# How does a nanobody read the helical face of a DUF309 protein?

What stands out on this surface? A tryptophan does, exposed on a helix with acidic residues close by. It belongs to a DUF309 domain-containing protein from Marinimicrobia bacterium, which may be shown here as one domain of a longer chain.

Target sequence: MEALFQKGLHAYKNKDYFSAHDHWEELWSDYYLEDRLFVQALIQMAVSFVHLENGNLKGAQSLMNKSLKKLKEYGGIQRGIRTDILVKKLEAIREHYNLIDNSGKFNWDMIPALI

The binder is a nanobody, a single antibody domain that makes its contacts through three loops, CDR1, CDR2 and CDR3.

Starting binder sequence: QVQLQESGGGLVQAGGSLRLSCAASGGTSSIRAMAWFRQAPGKAREFAAGILLALGTTDYEDSVKGRFTISRDNAKNTMYLQMNSLKPEDTAVYYCAAVTKSLVNPRGMVNAKLYWGKGTQVTVSS

Residues are numbered sequentially along each chain as shown, not by an antibody scheme. Every structure here is modelled and every outcome is a prediction drawn from the modelled interface; nothing has been measured.

The tryptophan is the target's Trp28. Around it lie acidic Asp22, Glu25, Glu26 and Asp30. Further along are the greasy Ile43, Val47 and Leu63, with Gln40 and Gln44 nearby and two lysines, Lys66 and Lys70, at another edge.

How does the starting binder meet this site? In CDR1, Arg32 lies against the target's Glu25. In CDR2, Ala54 sits against Glu25 and Trp28, while Leu55 fills the greasy patch. In CDR3, Ser102 hydrogen-bonds to Asp22 and Glu25, and Val104 nestles among Phe18, Val47, Val50 and His51.

Each step below tries one edit on the parent sequence, meaning the best design so far.

## 1. Can lysine stand in for arginine at CDR1 position 32?

The edit is p.Arg32Lys. In the parent sequence, Arg32 lies against the target's Glu25, a pairing of opposite charges.

Predicted affinity is lower, so the arginine stays. Lys32 still contacts Glu25 and keeps the positive charge, so the listed contacts do not explain the drop.

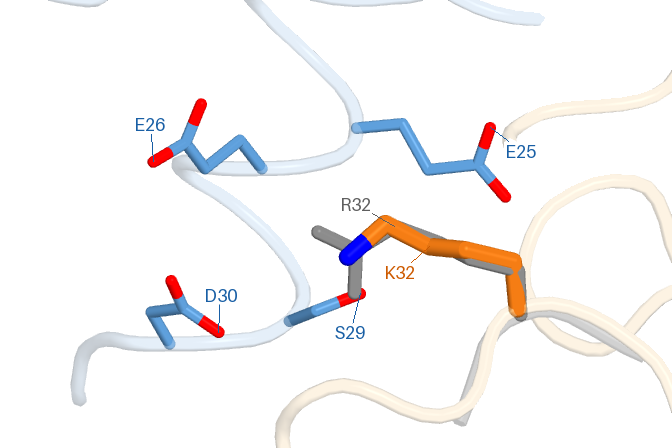
Close-up of p.Arg32Lys with the target's Glu25, Glu26, Ser29 and Asp30; the old side chain is gray, the new one orange and the target's residues blue. Dashes in these pictures mark polar contacts in a single prediction; some don't hold up in repeat predictions, and the text doesn't count them.

## 2. What does a small hydroxyl do beside Trp28?

The edit is p.Ala54Ser, in CDR2. Ala54 rests against the target's Glu25 and Trp28, and its backbone hydrogen-bonds to Gln40.

Predicted affinity is about the same, and the parent sequence is kept. Ser54 holds all of those contacts and adds a hydrogen bond to Glu25 and contact with Ile43. The binder's Arg32 also forms a salt bridge with Glu25. Why these additions bring no predicted gain is not clear from the contacts.

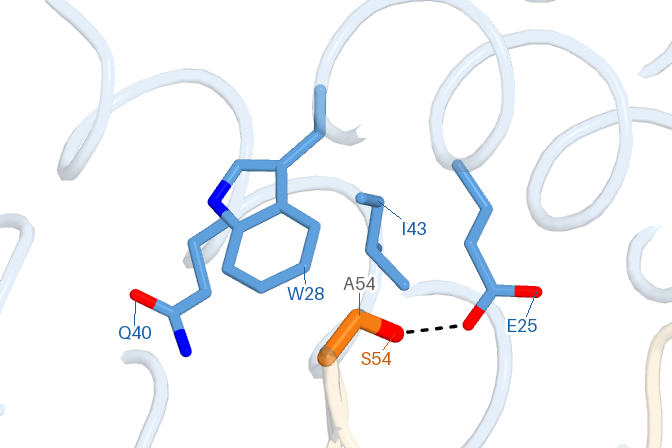
Close-up of p.Ala54Ser with the target's Glu25, Trp28, Gln40 and Ile43.

## 3. Is there a use for an aromatic ring at position 56?

The edit is p.Gly56Tyr, in CDR2. Gly56 has no side chain to offer and only grazes the target's Lys66.

Predicted affinity is lower, and glycine remains. Tyr56 makes no more than light contact with Gln40 and Lys66, while the binder's Ser102 loses its hydrogen bond to Glu25. Perhaps the large ring finds too little to hold here to repay its bulk.

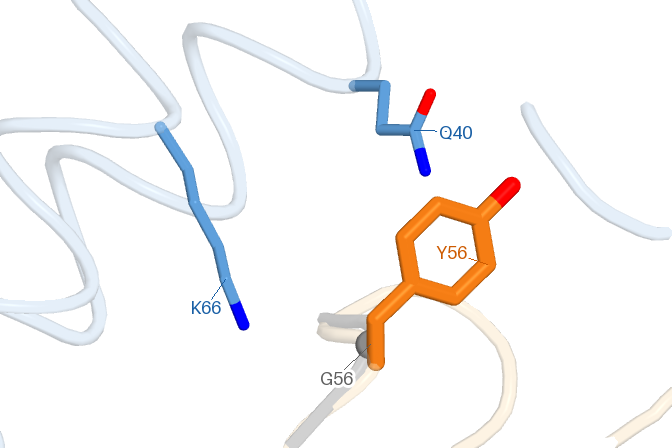
Close-up of p.Gly56Tyr with the target's Gln40 and Lys66.

## 4. What if threonine 57 becomes purely greasy?

The edit is p.Thr57Ile, in CDR2. Thr57 touches the target's Leu63 and Lys66 only lightly.

This time predicted affinity is higher, and Ile57 joins the parent sequence. The new side chain sits firmly against both Leu63 and Lys66. A likely reason is that isoleucine, larger and less polar than threonine, suits a greasy neighbor such as Leu63.

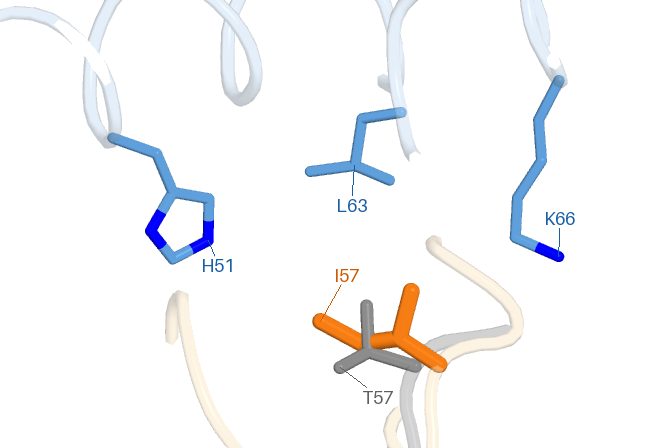
Close-up of p.Thr57Ile with the target's His51, Leu63 and Lys66.

## 5. Does the shape of a greasy side chain matter at position 53?

The edit is p.Leu53Ile, in CDR2. Leu53 brushes the target's Trp28 and Gln40 without settling on either.

Predicted affinity barely moves, and leucine is retained. Ile53 makes fuller contact with Trp28, but its light touch on Gln40 is gone. The two side chains are equal in size and similarly greasy, which may be why the swap is close to neutral.

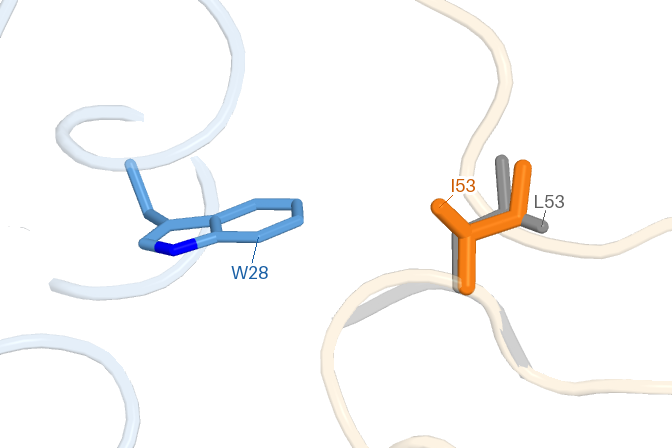
Close-up of p.Leu53Ile with the target's Trp28.

## 6. Would a long, charged side chain help next to His51?

The edit is p.Asn105Arg, in CDR3. Asn105 makes only slight contact with the target's His51.

Predicted affinity is lower, and the asparagine stays. Arg105 does rest more fully against His51, so more contact is not enough by itself. One possibility is that the added positive charge finds no acidic partner at this spot.

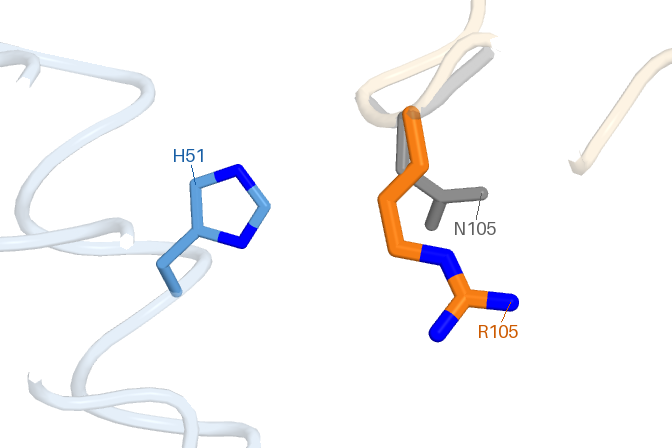
Close-up of p.Asn105Arg with the target's His51.

## 7. How much bulk fits at position 57?

The edit is p.Ile57Trp, in CDR2. Ile57, now part of the parent sequence, sits against the target's Leu63 and Lys66.

Predicted affinity is much lower, and isoleucine is kept. Trp57 still meets Leu63 and reaches His51 and Gly59, but it gives up Lys66. Over in CDR3, Ser102 no longer lies against Asp22. Tryptophan is probably too large for a place that isoleucine fills well.

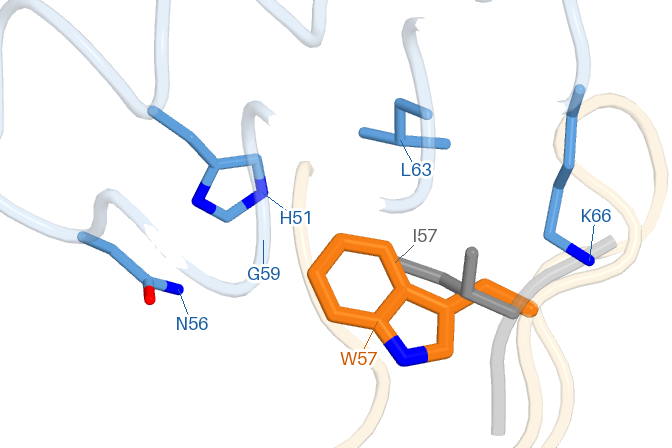
Close-up of p.Ile57Trp with the target's His51, Asn56, Gly59, Leu63 and Lys66.

## 8. What does a small polar group do at position 56?

The edit is p.Gly56Ser. The parent sequence still has glycine here, just grazing the target's Lys66.

Predicted affinity is roughly level, so glycine holds its place. Ser56 forms a hydrogen bond to Gln40 and loses the faint contact with Lys66. That single polar contact may be too modest to shift the prediction.

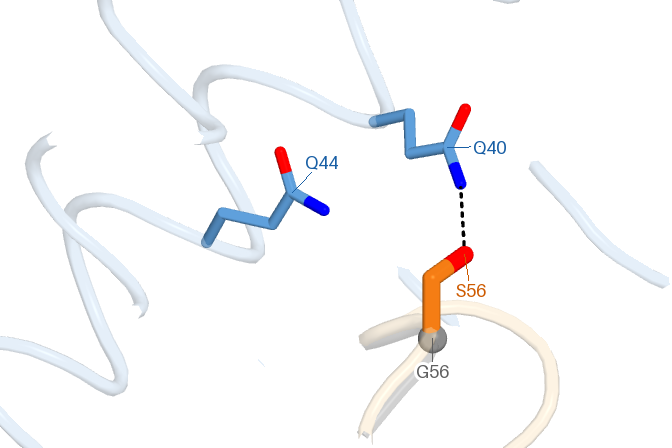
Close-up of p.Gly56Ser with the target's Gln40 and Gln44.

## 9. Can the greasy patch take a ring at position 55?

The edit is p.Leu55Phe, in CDR2. Leu55 is buried against the target's Ile43, Gln44, Val47 and Leu63, and its backbone hydrogen-bonds to Gln44.

Predicted affinity is much lower, and leucine is retained. The model gives no reliable placement for the edited binder, so there are no new contacts to interpret. Phenylalanine is just as greasy but larger and flat, so a poor fit of size and shape is a reasonable guess.

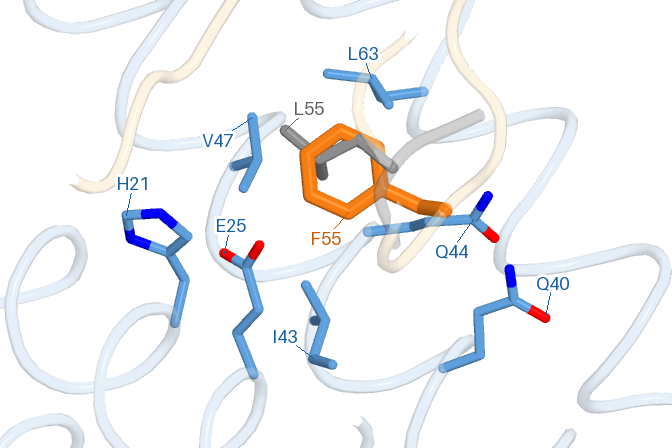
Close-up of p.Leu55Phe with the target's His21, Glu25, Gln40, Ile43, Gln44, Val47 and Leu63.

## 10. And a negative charge at position 56?

The edit is p.Gly56Glu. Once more the starting point is glycine, with its slight touch on the target's Lys66.

Predicted affinity is higher, and Glu56 enters the parent sequence alongside Ile57. The new side chain forms a salt bridge with Lys70, lies against Lys66 and hydrogen-bonds to Gln44. Nearby, Arg32 gains contact with Glu26, and Ala54 gains contact with Ile43 and a backbone hydrogen bond to Gln44. In exchange, Leu55 loses its own backbone bond to Gln44, and Ile57 its contact with Lys66. Opposite charges meeting at the lysines are the likely benefit.

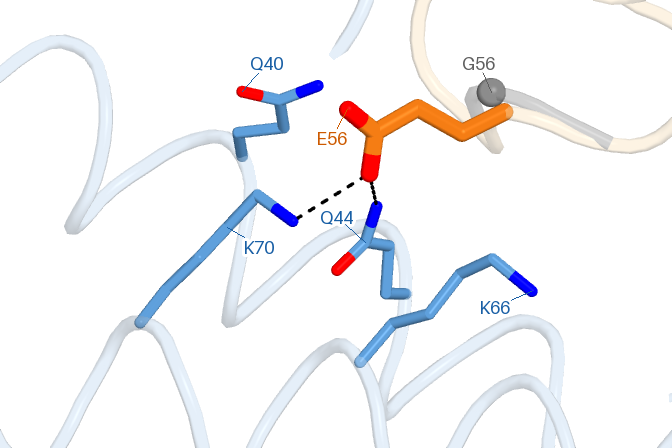
Close-up of p.Gly56Glu with the target's Gln40, Gln44, Lys66 and Lys70.

## 11. Does position 53 behave differently in the new parent sequence?

The edit is again p.Leu53Ile, now with Glu56 and Ile57 in place. Leu53 still only brushes the target's Trp28 and Gln40.

Predicted affinity is much as before, and leucine stays. Ile53 again makes fuller contact with Trp28, while Arg32 loses its contact with Glu26. The gain and the loss may roughly cancel.

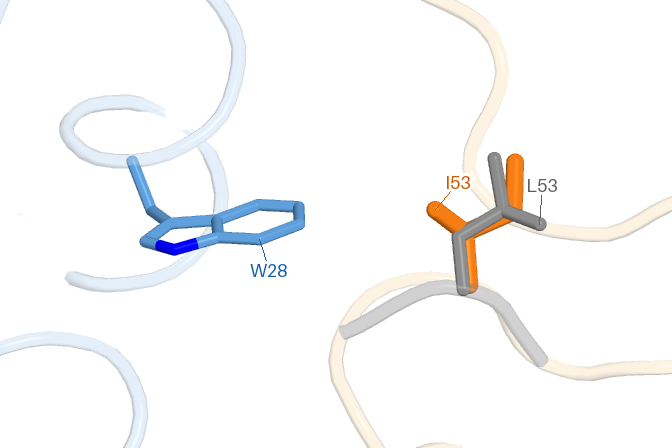
Close-up of p.Leu53Ile with the target's Trp28, in the newer parent sequence.

## 12. What can an edit do where the binder meets nothing?

The edit is p.Val110Ile, in CDR3. Val110 has no lasting contact with the target.

Predicted affinity does not change appreciably, and valine is kept. Ile110 makes no lasting contact either. A slightly larger greasy side chain has little to act on when no target residue is in reach.

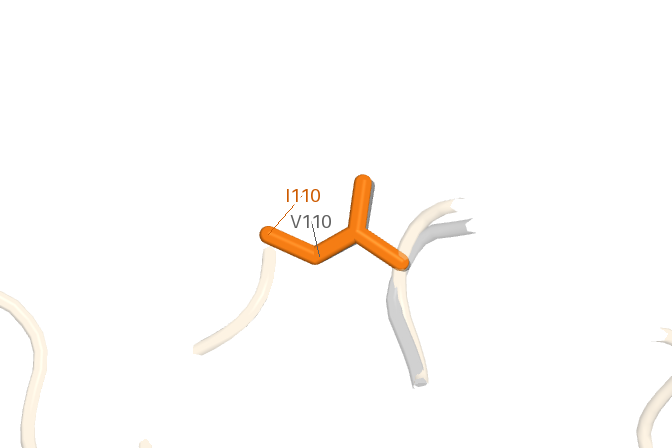
Close-up of p.Val110Ile; no target residue is close enough to be drawn.

## 13. Is anything lost by trimming position 31?

The edit is p.Ile31Val, in CDR1. Ile31 comes near the target's Ser29 but hardly contacts it.

Predicted affinity is nearly identical, and isoleucine remains. Val31, slightly smaller, has no steady contact with the target. So little was there to begin with that its loss probably costs little.

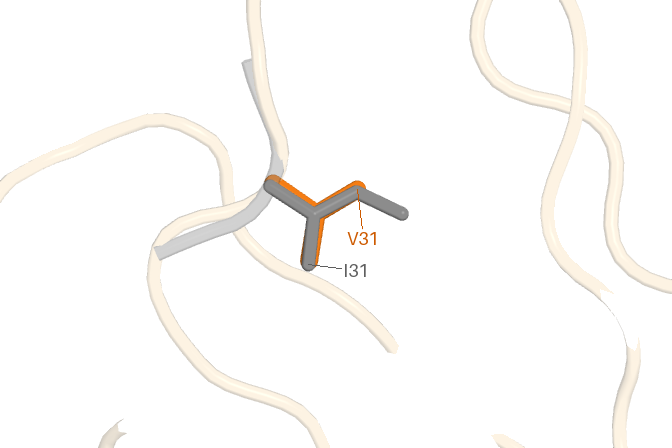
Close-up of p.Ile31Val; no target residue is close enough to be drawn.

## 14. Can the pocket around Val104 hold slightly more?

The edit is p.Val104Ile, in CDR3. Val104 sits among the target's Phe18, Val47, Val50 and His51, with a backbone hydrogen bond to His51.

Predicted affinity is again about equal, and valine stays. Ile104 keeps every one of these contacts and adds none. Both side chains are compact and greasy, which fits the neutral result.

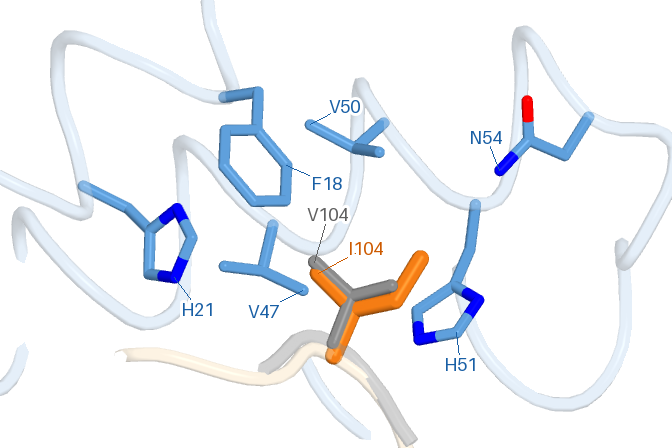
Close-up of p.Val104Ile with the target's Phe18, His21, Val47, Val50, His51 and Asn54.

## 15. Does a second arginine near the acidic residues pay off?

The edit is p.Ala54Arg, in CDR2. Ala54 touches the target's Glu25, Trp28 and Ile43, and its backbone hydrogen-bonds to Gln40 and Gln44.

Predicted affinity shows no clear change, and alanine is kept. Arg54 forms a salt bridge with Glu25 and trades Ile43 for Gln40, with both backbone bonds intact. The binder's Ser29 also picks up the target's Ser29, bonding to its backbone. Against that, Arg32 loses Glu26, Ser102 its hydrogen bond to Glu25, and Val104 its contact with His51. The new charge pairing is perhaps offset by these losses.

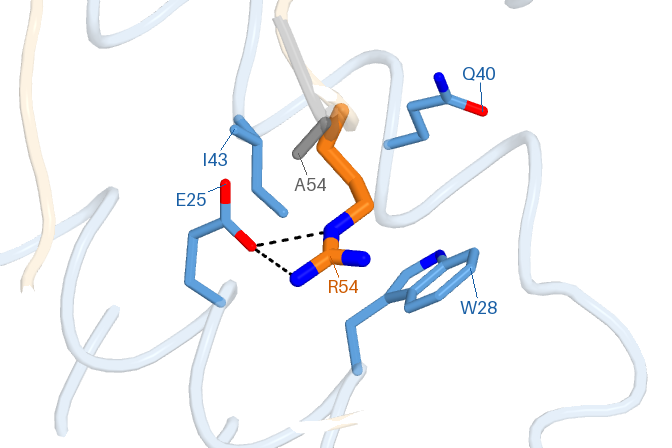
Close-up of p.Ala54Arg with the target's Glu25, Trp28, Gln40 and Ile43.

## 16. What happens when Val104's neighbor grows?

The edit is p.Leu103Trp, in CDR3. Leu103 has only a faint contact with the target's His21.

Predicted affinity is much lower, and leucine stays. Trp103 touches His21 no better, and Val104 loses His51, though the backbone of Glu56 gains a hydrogen bond to Lys66. The p.Ala54Arg edit also cost Val104 that contact without a clear penalty, so this loss alone does not account for the drop. Tryptophan's bulk may disturb the loop in ways the contacts do not show.

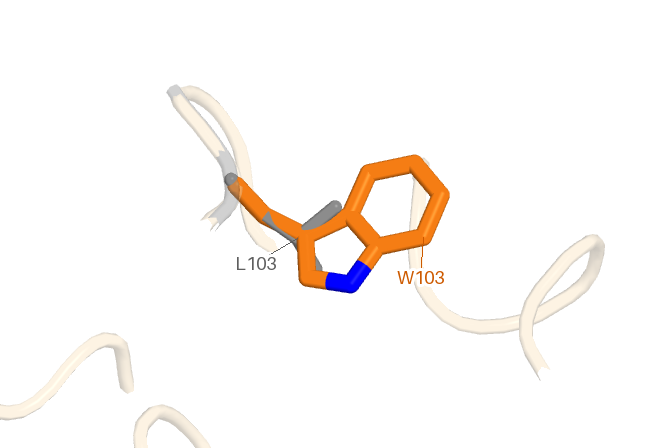
Close-up of p.Leu103Trp; no target residue is close enough to be drawn.

## Which sequence comes out best?

The best design carries p.Gly56Glu/p.Thr57Ile, and its predicted affinity is much higher than that of the starting binder.

Best binder sequence: QVQLQESGGGLVQAGGSLRLSCAASGGTSSIRAMAWFRQAPGKAREFAAGILLALEITDYEDSVKGRFTISRDNAKNTMYLQMNSLKPEDTAVYYCAAVTKSLVNPRGMVNAKLYWGKGTQVTVSS

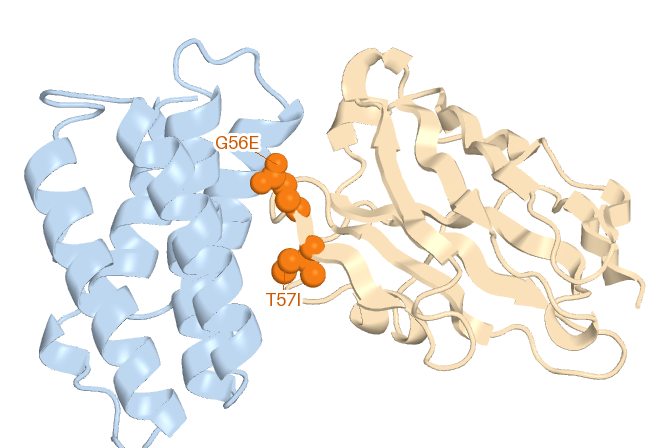
The whole final complex, with the target pale blue, the binder pale orange and the side chains that differ from the start shown as orange spheres.

## What does this target want from a binder?

The predictions favor a greasy center flanked by matched charges. Position 55 needs leucine against Ile43, Val47 and Leu63; phenylalanine is strongly disfavored. Position 57 wants a mid-sized greasy side chain against Leu63: isoleucine is preferred to threonine, and tryptophan is far too much. Position 104 wants something compact and greasy, and valine and isoleucine serve equally.

At position 56, a negative charge facing Lys66 and Lys70 is favored. Serine does nothing clear there, and tyrosine is worse. At position 32, arginine is preferred to lysine near Glu25, for reasons the contacts leave open. Ser102 hydrogen-bonds to Asp22 and Glu25, but no edit tests it directly.

Position 54 tolerates alanine, serine or arginine, and position 53 either leucine or isoleucine, so extra contacts there bring no clear predicted gain. What to avoid is bulk at positions 55, 57 and 103, and an added positive charge at position 105 beside His51.